The target is the archaeal small ribosomal subunit protein uS19.

Target sequence: MTNEENLEVEVRKKEQTFRGKTLEELKALDVREFANLLSSNRKRNVLRNFQEHEKFLSLVKKRTKKPIRTHKRDMVILPGLVGLKINIYNGKEFVSTEITFEMLGHKFGEFAVTRTKTKHSKEEKAGKNKKEVKK

Starting nanobody, numbered sequentially along the chain: EVQLVESGGGLVQPGGSLRLSCAASGFSVLLFNLSWVRQAPGKGLEWIGRIPVWEPIQYNPSLKSLVTISRDNSKNTLYLQMNSLRAEDTATYYCARVFGGSRGLADIWGQGTTVTVSS

In silico complex, binder last:
């Protein structure tokens, strides 16, 4: 009795939690209930965009070998997505990202960063060179 | 309006099969947890099974071999397939939108559909 209880406590202490819930507990919730655990901004994002979440979940739940891709960088990451590889568009290409527990409640776009500053710097330098050559 | 409407009940002979439907309107069956529950005449509610958003369908162990729950997202409809029906399966069958982890704590119930198993 006591040894099993101590083992159970140790296992639970090692598990990651989100708002006091394990991944298994979070997966028991529906989409609205999970949204209620989020900050007001993220909760509103989920509740206002149910149709986009329905479309994405339909894609995820299909039995297919095709990779899961999304352009919806502003979509909130839901519990059932943990462990999946999702290809997230960054404005130029799809970035393959494995969804982890720590990513819950964040948006897809946070994990597929654009490198706009590098491209902007190259264009500025190329423009200067172009002007100098023409003369 | 948010509602659930069951259909497909009726009279069936012992050993027969029947498929019940639960059509949802005003919300997506893909985004919420749903349950099938039944109530035999003069008895309390009995949980049949639950279809969660993320996890596999969960069944009452005593009914698991007799029932199959499925979901058709394109029709926004939940199904209950019942096989090898017996007289004790005579009941009103309900679908419900349930809170996480709950078998029957629900904010929306259907009106029910009656199944009678009789010779």

All structures and outcomes described here were predicted by computation rather than measured.

## Candidate 1: V53I

The CDR2 mutation V53I lowered predicted affinity relative to the starting design, which served as the first reference. Like valine, isoleucine lay against target Asp30 and formed a backbone hydrogen bond to target Lys61. These unchanged contacts did not explain the decline, although the extra methyl group may have fitted poorly.

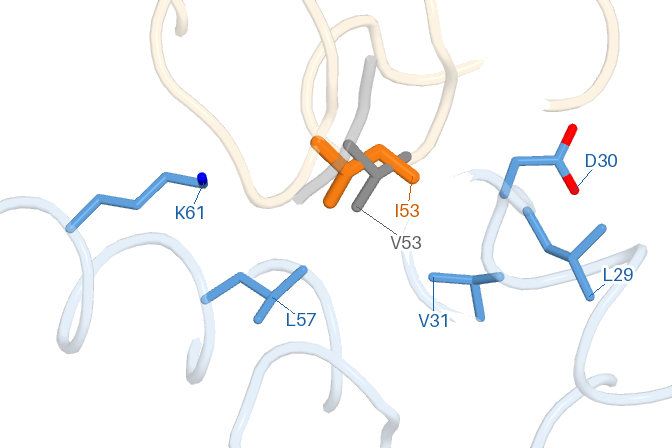
V53I, with the old side chain in gray, the new one in orange, and target Leu29, Asp30, Val31, Leu57 and Lys61 in blue. Each close-up shows one of several predicted models, with close polar atoms joined by dashes; the text follows the consensus of the predictions, so the two can differ.

## Candidate 2: L31T

With L31T in CDR1, predicted affinity fell sharply. Binder Leu31 had packed against target Val31, Phe50, His53 and Glu54 and shared a main-chain hydrogen bond with that valine. The variant could not be placed reliably on the target, so its contacts were unknown. Threonine was probably too short and polar for this partly hydrophobic patch.

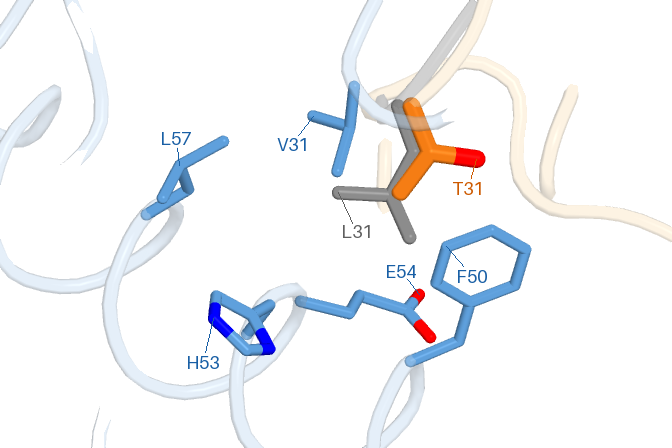
L31T superimposed on the reference pose, beside target Val31, Phe50, His53, Glu54 and Leu57.

## Candidate 3: A106G

A106G in CDR3 raised predicted affinity, and this candidate became the reference. Neither alanine nor glycine made a persistent contact with the target, so the gain had no direct explanation. Glycine allows more backbone conformations and may have helped the loop settle.

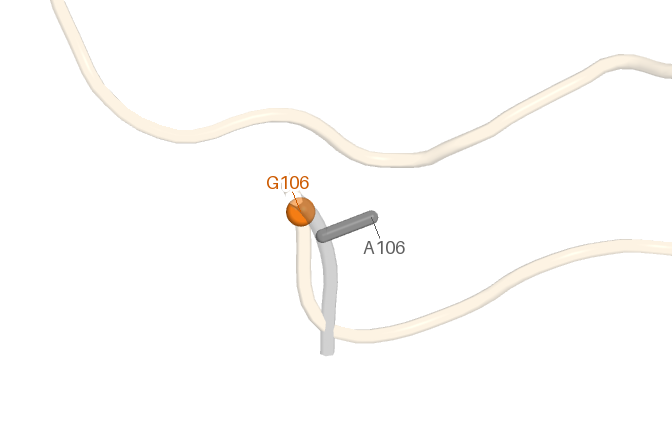
A106G, with no target residue near enough to be shown.

## Candidate 4: F32Y and W54F

Predicted affinity fell when F32Y in CDR1 was combined with W54F in CDR2. Binder Phe32 had rested against target Asp30, Arg32 and Phe50, whereas tyrosine packed only against Phe50 and hydrogen-bonded to Arg32. At binder position 54, phenylalanine retained target Lys27, Leu78 and Gly80 but exchanged Leu57 and Leu81 for Leu29, Asp30, Val31 and Pro79.

Elsewhere, binder Leu30 lost contact with target Leu57, and binder Asp107 lost its salt bridge to target Arg32. This comparison could not separate the effects of the two mutations.

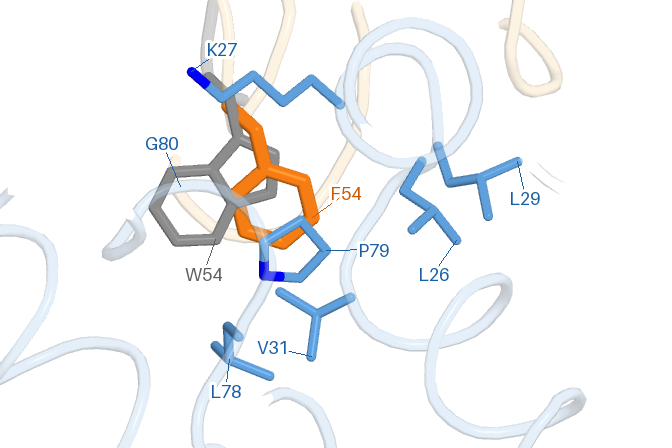
W54F among target Leu26, Lys27, Leu29, Val31, Leu78, Pro79 and Gly80.

## Candidate 5: F32Y

On its own, F32Y caused a large fall in predicted affinity. The tyrosine touched target Asp30 and hydrogen-bonded to target Arg32, but no longer packed against target Phe50. The salt bridge from binder Asp107 disappeared again, and binder Leu31 lost target His53. The added hydroxyl apparently cost more than its hydrogen bond returned. The milder fall of candidate 4 suggested that W54F had offset part of this penalty.

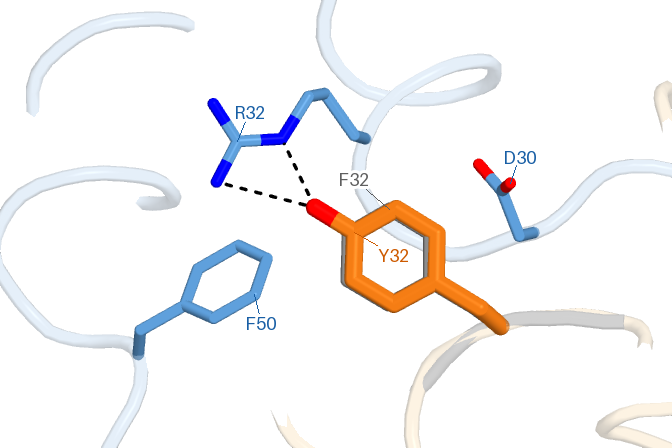
F32Y beside target Asp30, Arg32 and Phe50.

## Candidate 6: F32Y and F99Y

Pairing F32Y with F99Y in CDR3 left predicted affinity far below that of the reference. Binder Tyr32 retained target Asp30 and Phe50 but not Arg32, while either ring at binder position 99 only grazed target Glu33. Binder Leu31 gained target Leu57, and binder Trp54 lost target Leu81. F32Y could have accounted for the fall, leaving the effect of F99Y unresolved.

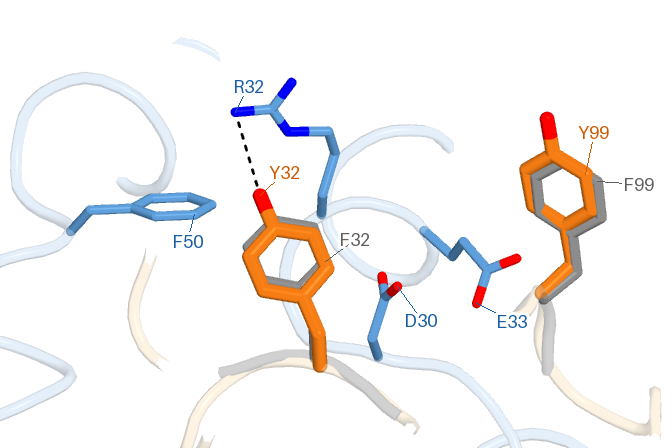
F32Y and F99Y with target Asp30, Arg32, Glu33 and Phe50.

## Candidate 7: L31I and G100D

L31I in CDR1 and G100D in CDR3 together lowered predicted affinity steeply. No dependable binding geometry emerged, so the fate of the binder Leu31 contacts, and of the backbone hydrogen bond from binder Gly100 to target Glu33, was unknown. Isoleucine branches closer to the backbone than leucine and may have fitted badly, while aspartate may have been repelled by target Glu33.

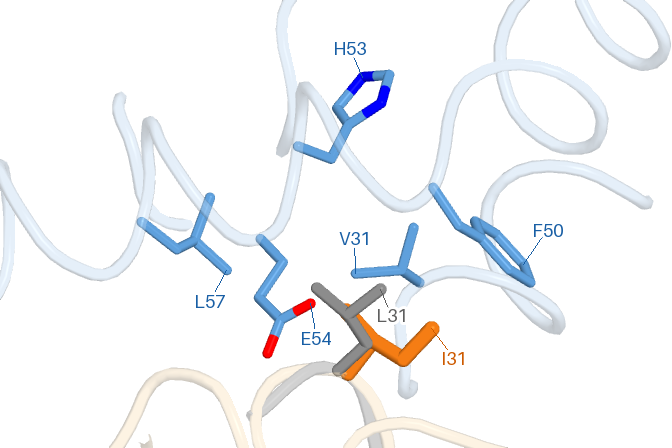
L31I overlaid on the reference pose, with target Val31, Phe50, His53, Glu54 and Leu57.

## Candidate 8: W54F and G101V

Predicted affinity rose with W54F in CDR2 plus G101V in CDR3, and both mutations entered the reference. Binder Phe54 kept target Lys27, Leu57, Leu78 and Gly80, gave up Leu81, and added Leu29, Asp30, Val31 and Pro79. Binder Val101, like the glycine before it, only brushed target Ala28.

Binder Arg50 gained a hydrogen bond to the backbone of target Ala28, binder Asn33 replaced Phe32 against target Asp30, and binder Leu30 lost target Leu57. The smaller ring may have seated better in this largely nonpolar patch, consistent with candidates 4 and 5, but a contribution from G101V could not be excluded.

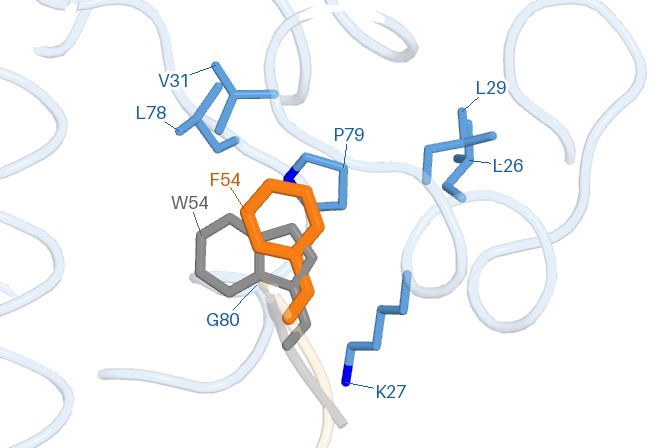
W54F surrounded by target Leu26, Lys27, Leu29, Val31, Leu78, Pro79 and Gly80.

## Candidate 9: F32Y and E55Q

Combining F32Y with the CDR2 mutation E55Q produced a large drop in predicted affinity. Binder Tyr32 preserved the reference contacts with target Arg32 and Phe50. Binder Gln55 stayed against target Lys27, added Ala28 and hydrogen-bonded to the backbone of Glu24, while binder Phe54 lost target Val31. The contacts did little to explain the drop. The hydroxyl remained a suspect, as did removal of a negative charge near target Lys27.

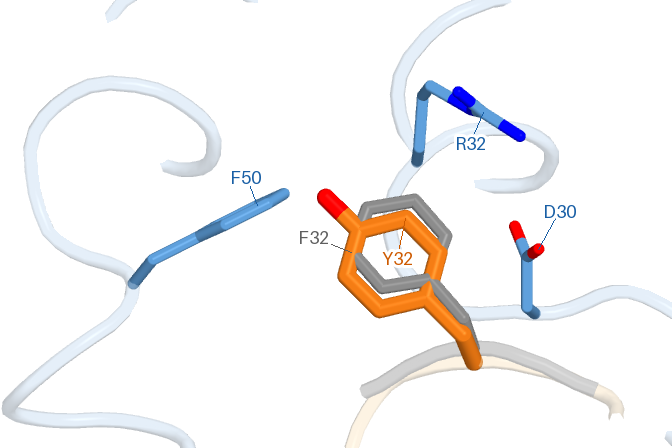
F32Y near target Asp30, Arg32 and Phe50.

## Candidate 10: S28T

After S28T in CDR1, predicted affinity fell. Binder Ser28 had both touched and hydrogen-bonded to target Glu54, whereas threonine kept only the packing. Binder Leu30 regained target Leu57. The added methyl group may have turned the hydroxyl away from the carboxylate without supplying much new contact.

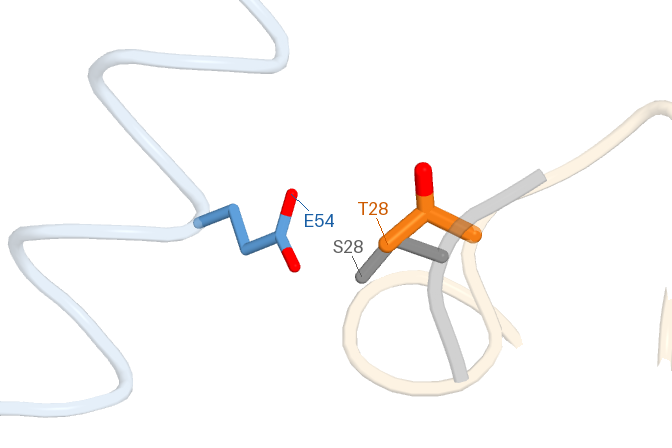
S28T next to target Glu54.

## Candidate 11: F32Y and F99Y

Applied to the current reference, F32Y and F99Y again lowered predicted affinity greatly. Binder Tyr32 remained against target Arg32 but lost Phe50, and binder residue 99 made only marginal contact with target Arg32 and Glu33 before and after. Lost aromatic packing was a plausible contributor, although candidate 9 had also fared poorly with that contact intact.

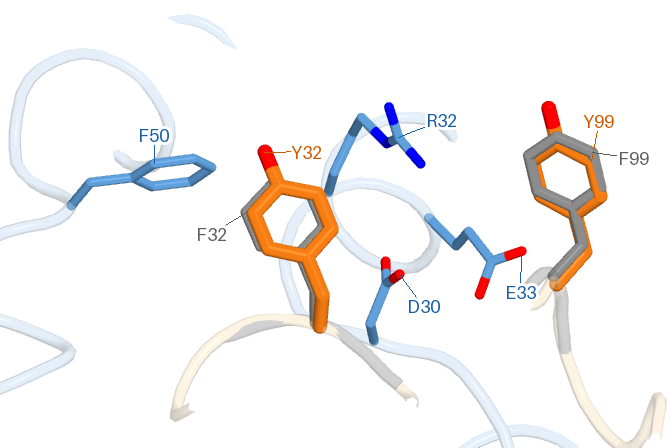
F32Y and F99Y alongside target Asp30, Arg32, Glu33 and Phe50.

## Candidate 12: L31V and E55L

The candidate carrying L31V in CDR1 and E55L in CDR2 showed a steep fall in predicted affinity. The new valine kept the main-chain hydrogen bond and the packing against target Val31 and Glu54, but did not reach target Phe50 or His53. Binder Leu55 retained target Lys27 and added Ala28, while giving up the glutamate's charge. Shortening residue 31 was a likely cause, though neither mutation was tested alone.

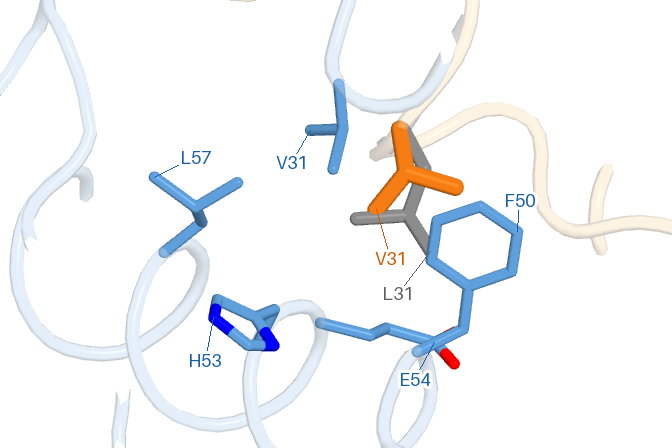
L31V facing target Val31, Phe50, His53, Glu54 and Leu57.

## Candidate 13: S28Y and Q58T

With S28Y in CDR1 and Q58T in CDR2, predicted affinity rose, making this candidate the reference. Binder Tyr28 gave up the serine's hydrogen bond to target Glu54 but lay across target Phe50, Gln51 and Glu54. Binder residue 58 had no lasting target contact in either form. Binder Leu30 recovered target Leu57, while binder Phe54 lost target Asp30 and Val31. The broader aromatic contact plausibly drove the gain, but its effect was not separated from that of Q58T.

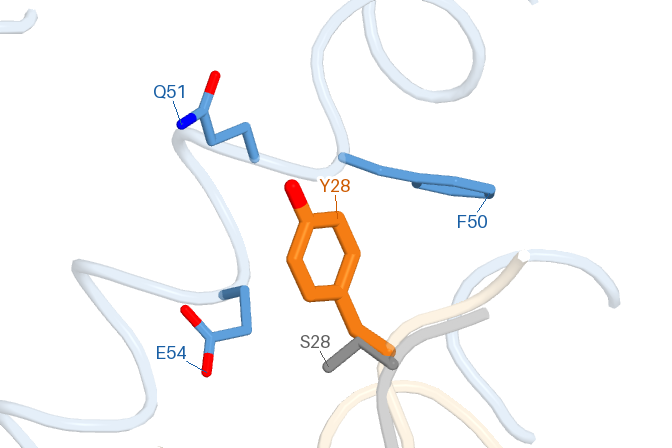
S28Y with target Phe50, Gln51 and Glu54.

## Candidate 14: Y28S and F32Y

Predicted affinity fell sharply when the reversion Y28S accompanied F32Y. Binder Ser28 recovered its hydrogen bond to target Glu54 but lost target Phe50 and Gln51, and the contacts of binder Leu30 and Phe54 reverted as well. Binder Tyr32 still touched target Arg32 and Phe50. Reduced packing at position 28 may have compounded the tyrosine penalty at position 32.

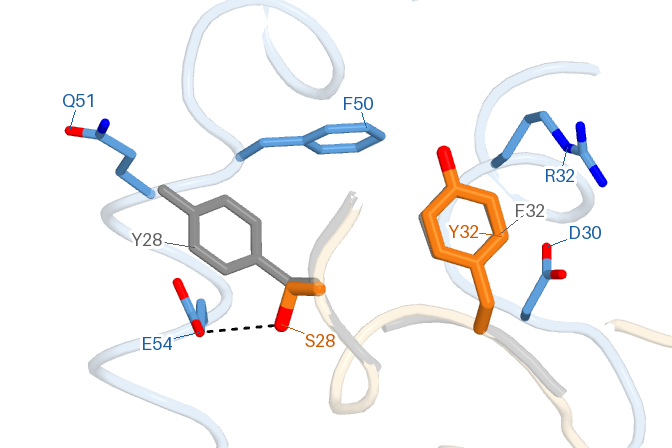
Y28S and F32Y beside target Asp30, Arg32, Phe50, Gln51 and Glu54.

## Candidate 15: Y28S and F99R

Y28S together with F99R in CDR3 brought a large fall in predicted affinity. Binder Ser28 again traded target Phe50 and Gln51 for the hydrogen bond, and binder Arg99 scarcely reached target Glu33, forming no salt bridge. Binder Phe32 lost target Phe50, and binder Leu30 and Phe54 both lost target Leu57. New contacts from binder Phe54 to target Asp30 and Val31, and from binder Val101 to target Ala28, apparently did not compensate. Added positive charge near target Arg32 may also have been unfavorable.

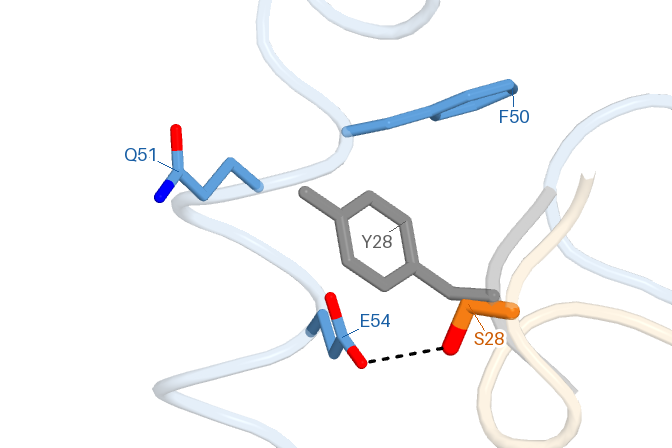
Y28S near target Phe50, Gln51 and Glu54.

## Overall design and target preferences

Candidate 13 ranked highest, carrying S28Y, W54F, Q58T, G101V and A106G. Its predicted affinity was far above that of the starting design, and its interface was modelled with confidence.

Final sequence: EVQLVESGGGLVQPGGSLRLSCAASGFYVLLFNLSWVRQAPGKGLEWIGRIPVFEPITYNPSLKSLVTISRDNSKNTLYLQMNSLRAEDTATYYCARVFGVSRGLGDIWGQGTTVTVSS

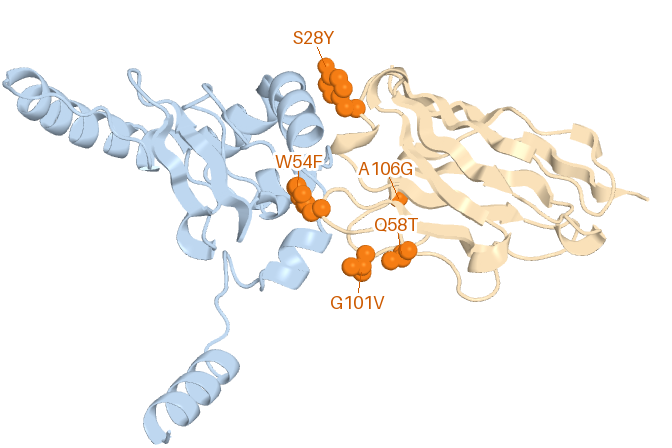
The final complex, with the target in pale blue, the binder in pale orange and side chains that differ from the start as orange spheres.

The predictions favor a CDR1 that packs around target Phe50 and its helix. This calls for leucine at binder position 31, phenylalanine at 32 and probably tyrosine at 28, with Leu30 extending the contact to target Leu57 and Lys61. In CDR2, they favor valine at 53 and probably phenylalanine at 54, the latter lying against target Lys27, Leu29, Leu57 and Leu78 through Gly80. Glycine is preferred at binder position 106, despite having no stable target contact.

Polar contacts complete the modelled interface. Binder Asn33 and Arg50 hydrogen-bond to the backbone of target Ala28, the backbone of binder Gly100 bonds to target Glu33, and binder Asp107 pairs with target Arg32, although none of these was tested in isolation.

The predictions disfavor tyrosine at binder position 32, threonine at 28 or 31, and isoleucine at 53. Valine or isoleucine at 31, and replacements of binder Glu55, Phe99 or Gly100, appeared only in unfavorable pairs, so the evidence against them is less direct. Overall, the predictions favor closely fitted nonpolar and aromatic side chains over extra hydrogen bonds gained at the expense of packing.